Designing a minibinder for a DUF2200 domain-containing protein from Erysipelotrichaceae

Target: MSKLNTMTTEFTTYYAHVLKEAEDRNHTKEQVDTIIMWLTGYDEKALNQMIESRIDMEHFIKEAPAIHPNASMIQGRVNGEVVQDMQESTLKTIRQLEVLLEQLNKDEPLSTILRK

Starting binder: DESDESLDKYIDALYDLAYSFRDDDKKAFEEPVRRGKEFIKNISEEYKEEARKILKEAIDIFKNSPGGNFQRAYLFIAEAIWALLELLEELEQ

This is the structural model for those sequences.
Amino acid sequence: MSKLNTMTTEFTTYYAHVLKEAEDRNHTKEQVDTIIMWLTGYDEKALNQMIESRIDMEHFIKEAPAIHPNASMIQGRVNGEVVQDMQESTLKTIRQLEVLLEQLNKDEPLSTILRK
Amino acid sequence: DESDESLDKYIDALYDLAYSFRDDDKKAFEEPVRRGKEFIKNISEEYKEEARKILKEAIDIFKNSPGGNFQRAYLFIAEAIWALLELLEELEQ
């Protein structure tokens, strides 16, 4: 999302791109969904409803049932910004999700991606 | 500029097409085909060939999925929208 308006992009458009990147690398929809559900607290049914809605990224994150407490352990750089140094915000959570999904695209196992 | 406006209108039309696959998924398969033909008729000539390919692929995905998986057809169109949004950003640079 480096060149897109991060907050106003529709979640489904972002999700479709993320899923395509993962499946092109022989990862599964289940792995992508597990990462998203871990970070946001959506369950499978709620996530599927959001995938089929026109909710934007801002509202997708703001309506998340529970951002995982270990999200604070996520470290990385997105668009030149050091994610762990960002102030708490909807944008920071989106950048945290991007870090996790990039780890999947680098073939890191879910046991590493999902912070314990 | 003019290419940005035409592309914006095309992107909006793709969102509407994607929604037609969502709305009445089980009983309305013919509705996405009908709306797709209307969509192609009403967009700028420069996008018609791409639009036909997108519609054909979305229909094929829906038909070839067990139980008529409209979500995969919807996601295919959404990925096409993502690519167009990236192109629009590049044109603004």

All structures and binding effects here are computed, not measured, and could be mistaken.

The binder bearing Q to R at position 71 is predicted to fall far short of the starting design. Q71, on the binder's fourth helix, rests against target I51 and hydrogen-bonds to E52. Arginine might seem a good partner for that glutamate, but the mutant has no reliable docked pose, so the longer, charged side chain may not fit. The starting binder remains the working design.

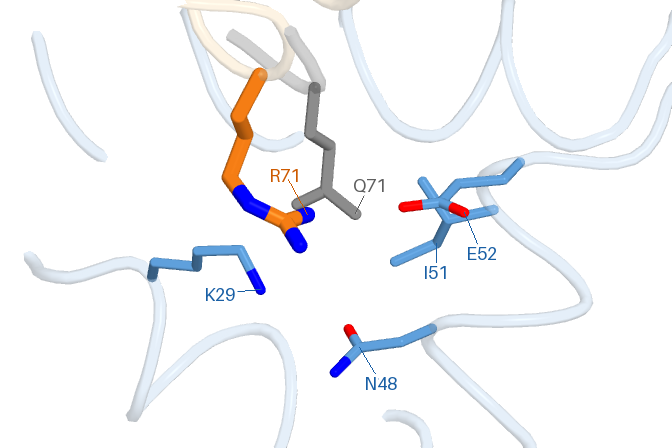
Q to R at position 71 near target K29, N48, I51 and E52, with the old side chain gray, the new one orange and target residues blue. The close-ups each come from a single predicted structure, whose polar contacts are dashed; the text counts only contacts that most of the models share.

With Y to E at position 19 and E to I at position 79, predicted affinity sinks far below the working design's. Binder Y19, on the first helix, lies against target R54, while binder E79 meets target A16 and K20. Losing an aromatic face or an acid beside a lysine could each hurt, but no dependable pose emerges to separate them.

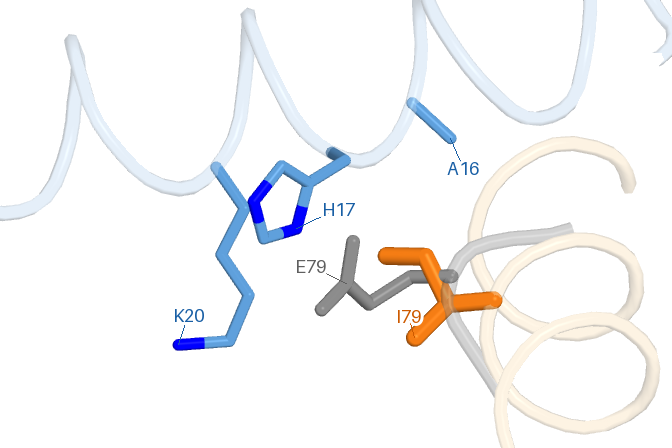
E to I at position 79, with target A16, H17 and K20.

Swap in Y to W at position 15 and A to P at position 78, and the modelled binding ends up much weaker. Binder Y15 touches target E10 and R54 and hydrogen-bonds to T13, and binder A78 sits against target T12. Tryptophan adds bulk and proline tends to break helices, so either could explain why this mutant finds no convincing pose.

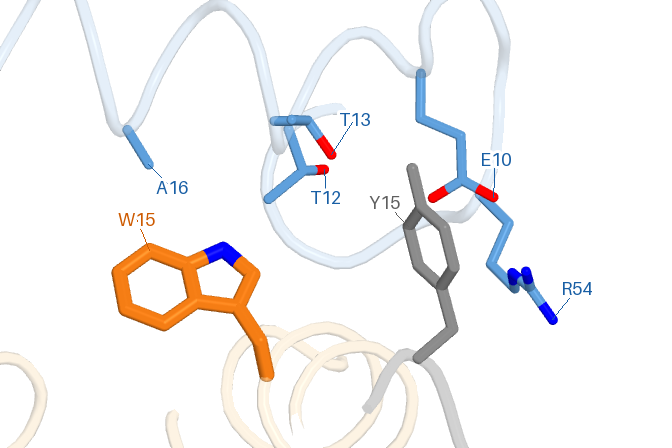
Y to W at position 15, overlaid on the earlier design's pose, with target E10, T12, T13 and R54.

Next is A to N at position 18, and the predicted verdict is a gain. Neither residue holds a steady target contact, so the effect is probably indirect. Nearby, binder Y19 gains a hydrogen bond to target E10, and binder R22 gains a salt bridge to E10 and a hydrogen bond to T12. These apparently outweigh the loss of binder Y15's contacts with target T13 and R54 and binder Q71's bond to target E52. This becomes the working design.

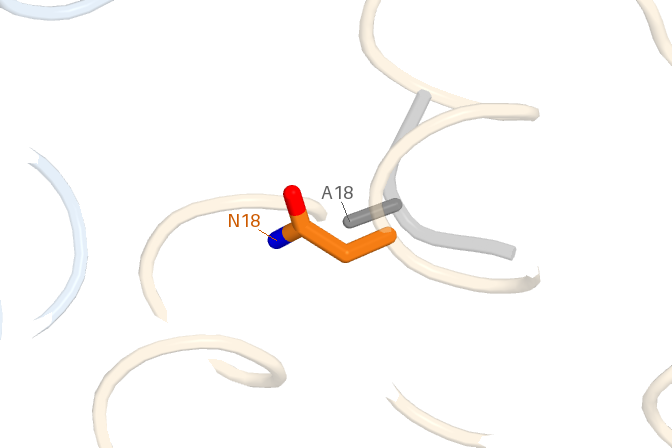
A to N at position 18, with no target residue close enough to show.

Carrying D to G at position 24 and E to D at position 31, the binder forms a stronger predicted interaction than the working design. Both are loop positions with no steady hold on the target before or after, so the contacts don't explain the gain. Both edits are kept.

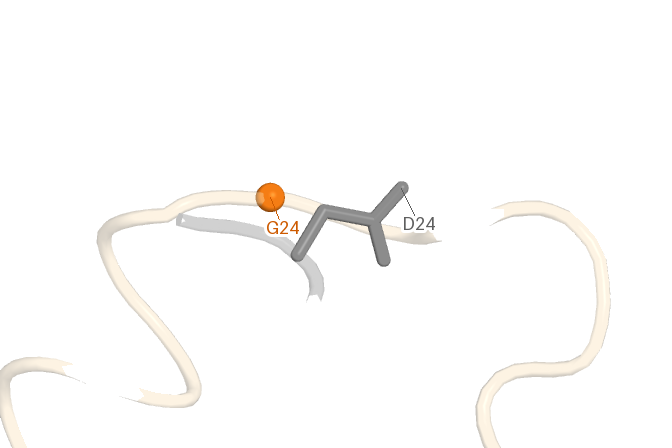
D to G at position 24, with no target residue within drawing range.

The binder bearing R to E at position 72 and E to M at position 86 underperforms the working design in the prediction. Reversing the charge at 72 removes a salt bridge to target E23, a plausible cause. Binder M86 touches target L4 as the glutamate did, but binder L85 loses its own contact with L4.

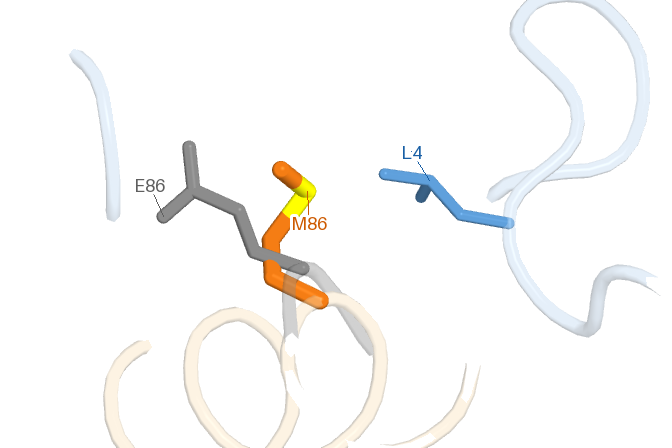
E to M at position 86, with target L4.

With Y to F at position 74, affinity probably drops below the working design's. The binder's ring keeps its contact with target T12 and adds I51 and E52. Elsewhere, though, binder R72 loses its salt bridge to target E23, and binder E79 its hydrogen bond to the backbone of target H17. Removing the hydroxyl may shift the helix, trading polar links for less useful packing.

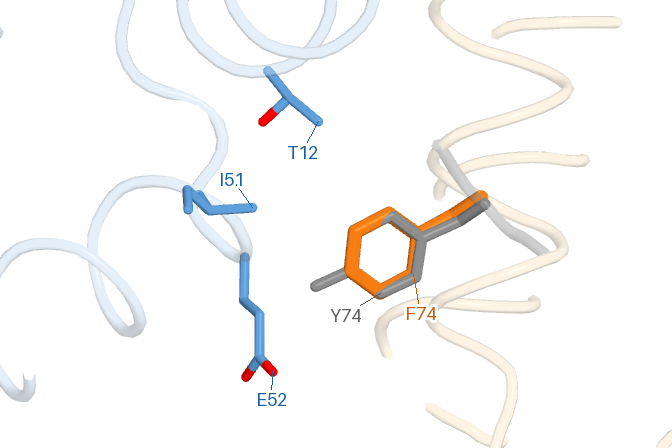
Y to F at position 74, with target T12, I51 and E52.

Swap in Q to V at position 71 and L to F at position 75, and the result is a far weaker predicted binder, with no trustworthy pose. Binder Q71 now only grazes target K29, N48 and I51, while binder L75 nestles against target Y15 and A16. Phenylalanine could crowd that spot, and valine is less suited to a helix, but the pair can't be untangled.

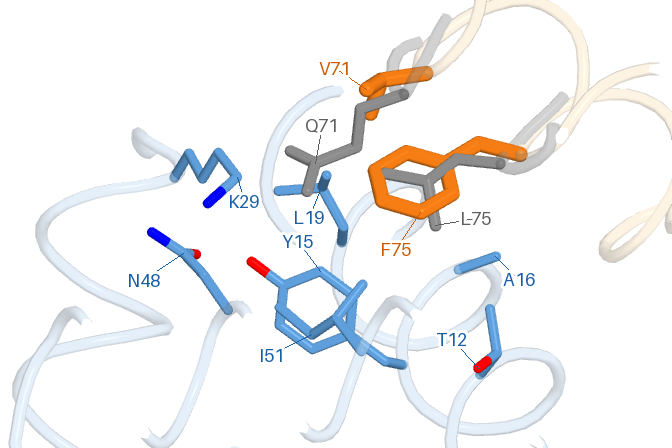
L to F at position 75 and Q to V at position 71, with target Y15, A16, K29, N48 and I51.

For L to S at position 75, the computed verdict is a heavy loss. This edit alone leaves the binder without a reliable pose. Small, polar serine cannot cover target Y15 and A16 as leucine does, which suggests that this hydrophobic contact anchors the interface.

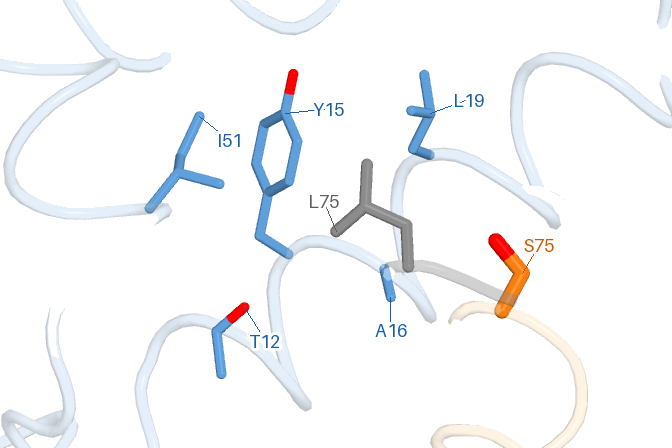
L to S at position 75, with target Y15, A16 and L19.

Carrying A to G at position 78, the binder has a weaker modelled interaction than the working design. The alanine's methyl group rests on target T12, whereas glycine only brushes T13 and A16. Binder E79 also loses its bond to the target H17 backbone, and binder E86 its contact with target L4. Glycine probably both leaves a gap and loosens the helix.

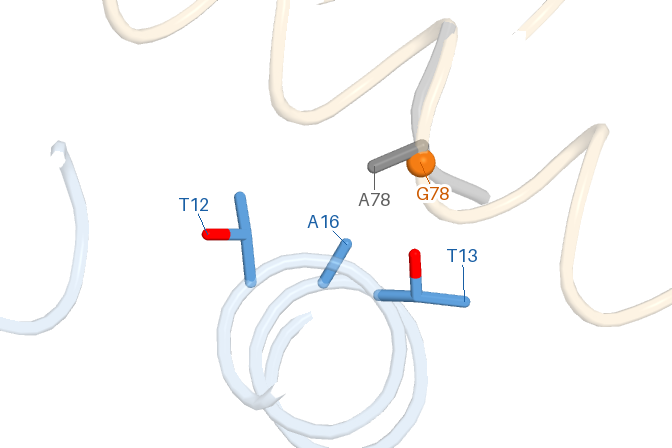
A to G at position 78, with target T12, T13 and A16.

The binder bearing L to S at position 85 is predicted to perform like the working design. Serine still touches target K3 and L4, so a large hydrophobic group seems optional here. Binder Q71 gains hydrogen bonds to target K29 and N48, and binder Y74 reaches target E52, while binder W82 loses target T9. With no net gain, the leucine stays.

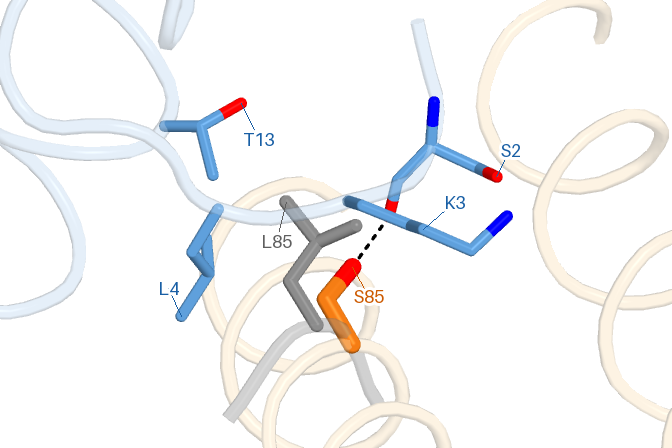
L to S at position 85, with target S2, K3 and L4.

With R to D at position 72 and L to F at position 88, expected affinity falls far below the working design's. Aspartate cannot pair with target E23 and may repel it, while phenylalanine gives up the leucine's contact with target K3. Binder Y74 picks up target E52, apparently too little to compensate.

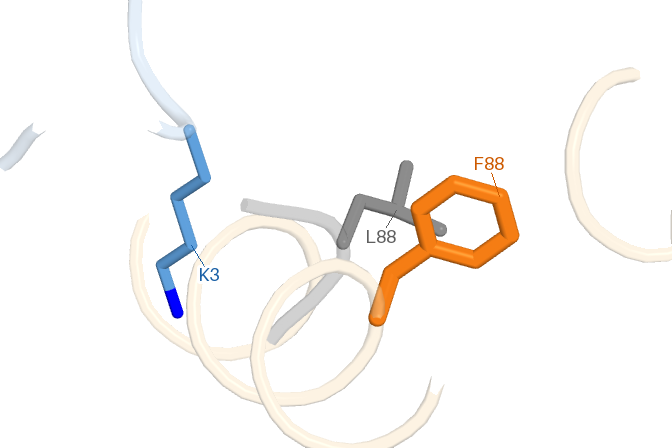
L to F at position 88, with target K3.

Swap in L to Q at position 88 and E to V at position 89, and predicted binding weakens. Locally, things look better: binder Q88 keeps touching target K3 and hydrogen-bonds to its backbone, and binder V89 sits against target L4, which the glutamate hardly reached. But binder E79 loses its bond to the target H17 backbone, which may matter more than contacts at the helix's end.

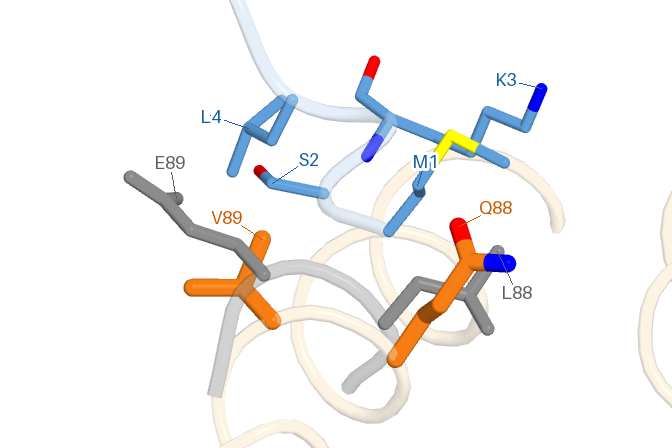
E to V at position 89 and L to Q at position 88, with target K3 and L4.

For R to Q at position 72 with L to M at position 85, the predicted verdict is a large loss. Neutral glutamine makes no steady contact in place of the salt bridge to target E23. Binder M85 keeps target L4 but not K3, and binder E79 again loses its bond to the H17 backbone. Since position 85 tolerates serine, the missing arginine is the likelier cause, though it is never changed alone.

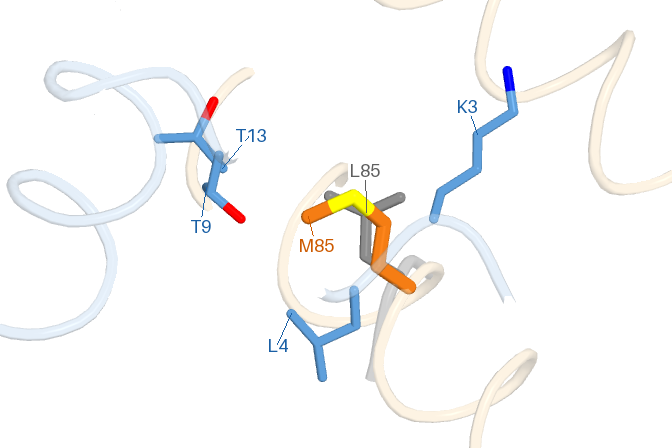
L to M at position 85, with target K3, L4, T9 and T13.

Carrying R to D at position 35 and W to Y at position 82, the binder forms a stronger computed interaction than the working design. Position 35, on the second helix, has no steady target contact either way. Binder Y82 keeps the tryptophan's packing against target L4, T13 and H17, but gives up T9, Y14 and the hydrogen bond to H17. Meanwhile binder D8 reaches target M1, and binder L85 reaches target S2. The smaller ring may let the target's N-terminus settle closer, though the charge change could also contribute. Both edits join the working design.

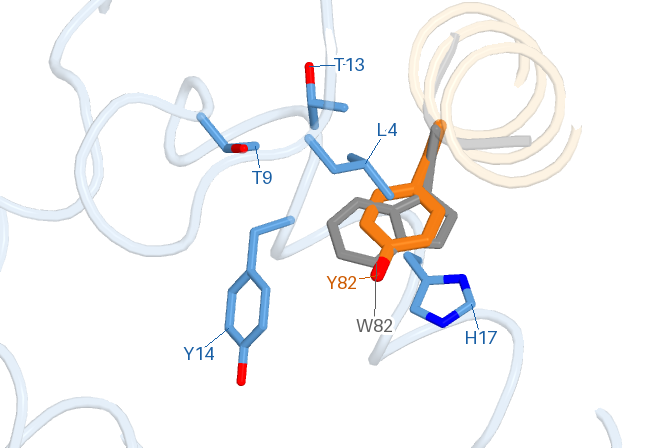
W to Y at position 82, with target L4, T9, T13, Y14 and H17.

The binder bearing F to K at position 70 and E to A at position 79 is predicted to trail the working design. Neither residue at 70 steadily touches the target here. Binder A79 contacts target A16 and K20 but cannot make the glutamate's hydrogen bonds to H17, a likely cost, and binder A78 slips off target T12. New hydrogen bonds from binder D8 and D12 to target S2, and from binder Q71 to target E52, don't appear to make up for it.

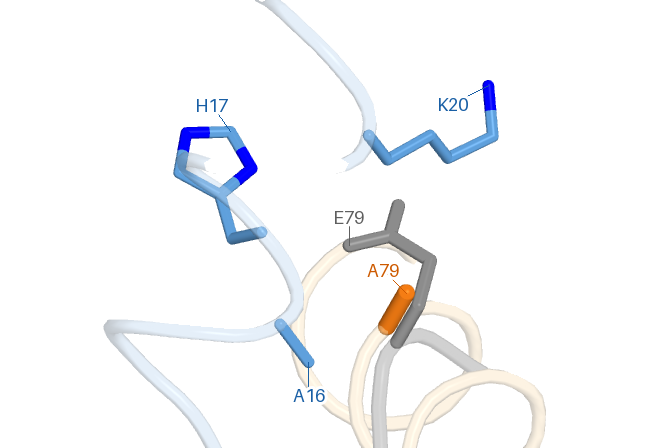
E to A at position 79, with target A16, H17 and K20.

The best design overall carries A to N at position 18, D to G at 24, E to D at 31, R to D at 35 and W to Y at 82. It is predicted to bind far better than the start, with a confidently modelled interface.

Final binder: DESDESLDKYIDALYDLNYSFRDGDKKAFEDPVRDGKEFIKNISEEYKEEARKILKEAIDIFKNSPGGNFQRAYLFIAEAIYALLELLEELEQ

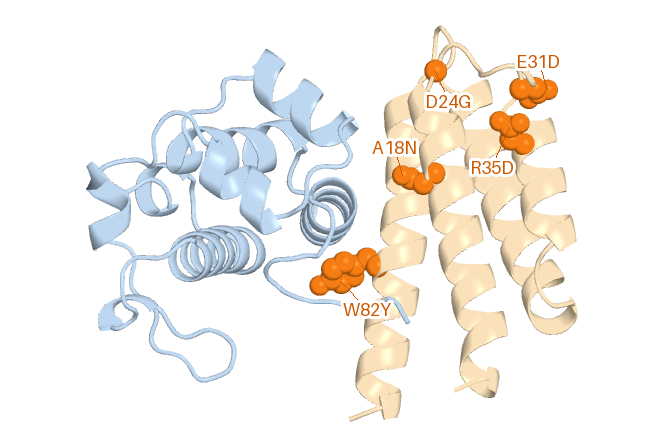
The final complex, with the target pale blue, the binder pale orange and side chains that differ from the start as orange spheres.

The predictions favor a binder whose fourth helix carries most of the interface: leucine at 75 against target Y15 and A16, alanine at 78 and tyrosine at 74 against target T12, and an aromatic ring at 82, tyrosine in the best design, across target L4, T13 and H17. Paired edits also point to arginine at 72 for target E23 and glutamate at 79 for target H17 and K20. On the first helix, the favored arrangement has Y19 and R22 making polar links to target E10 and T12, with asparagine nearby at 18. Position 85, beside the target's N-terminus, is more forgiving.

The predictions argue against arginine at 71, phenylalanine at 74, serine at 75 and glycine at 78, and, less directly, against removing the charges at 72 and 79. Extra contacts at the edge do not seem worth those central polar links.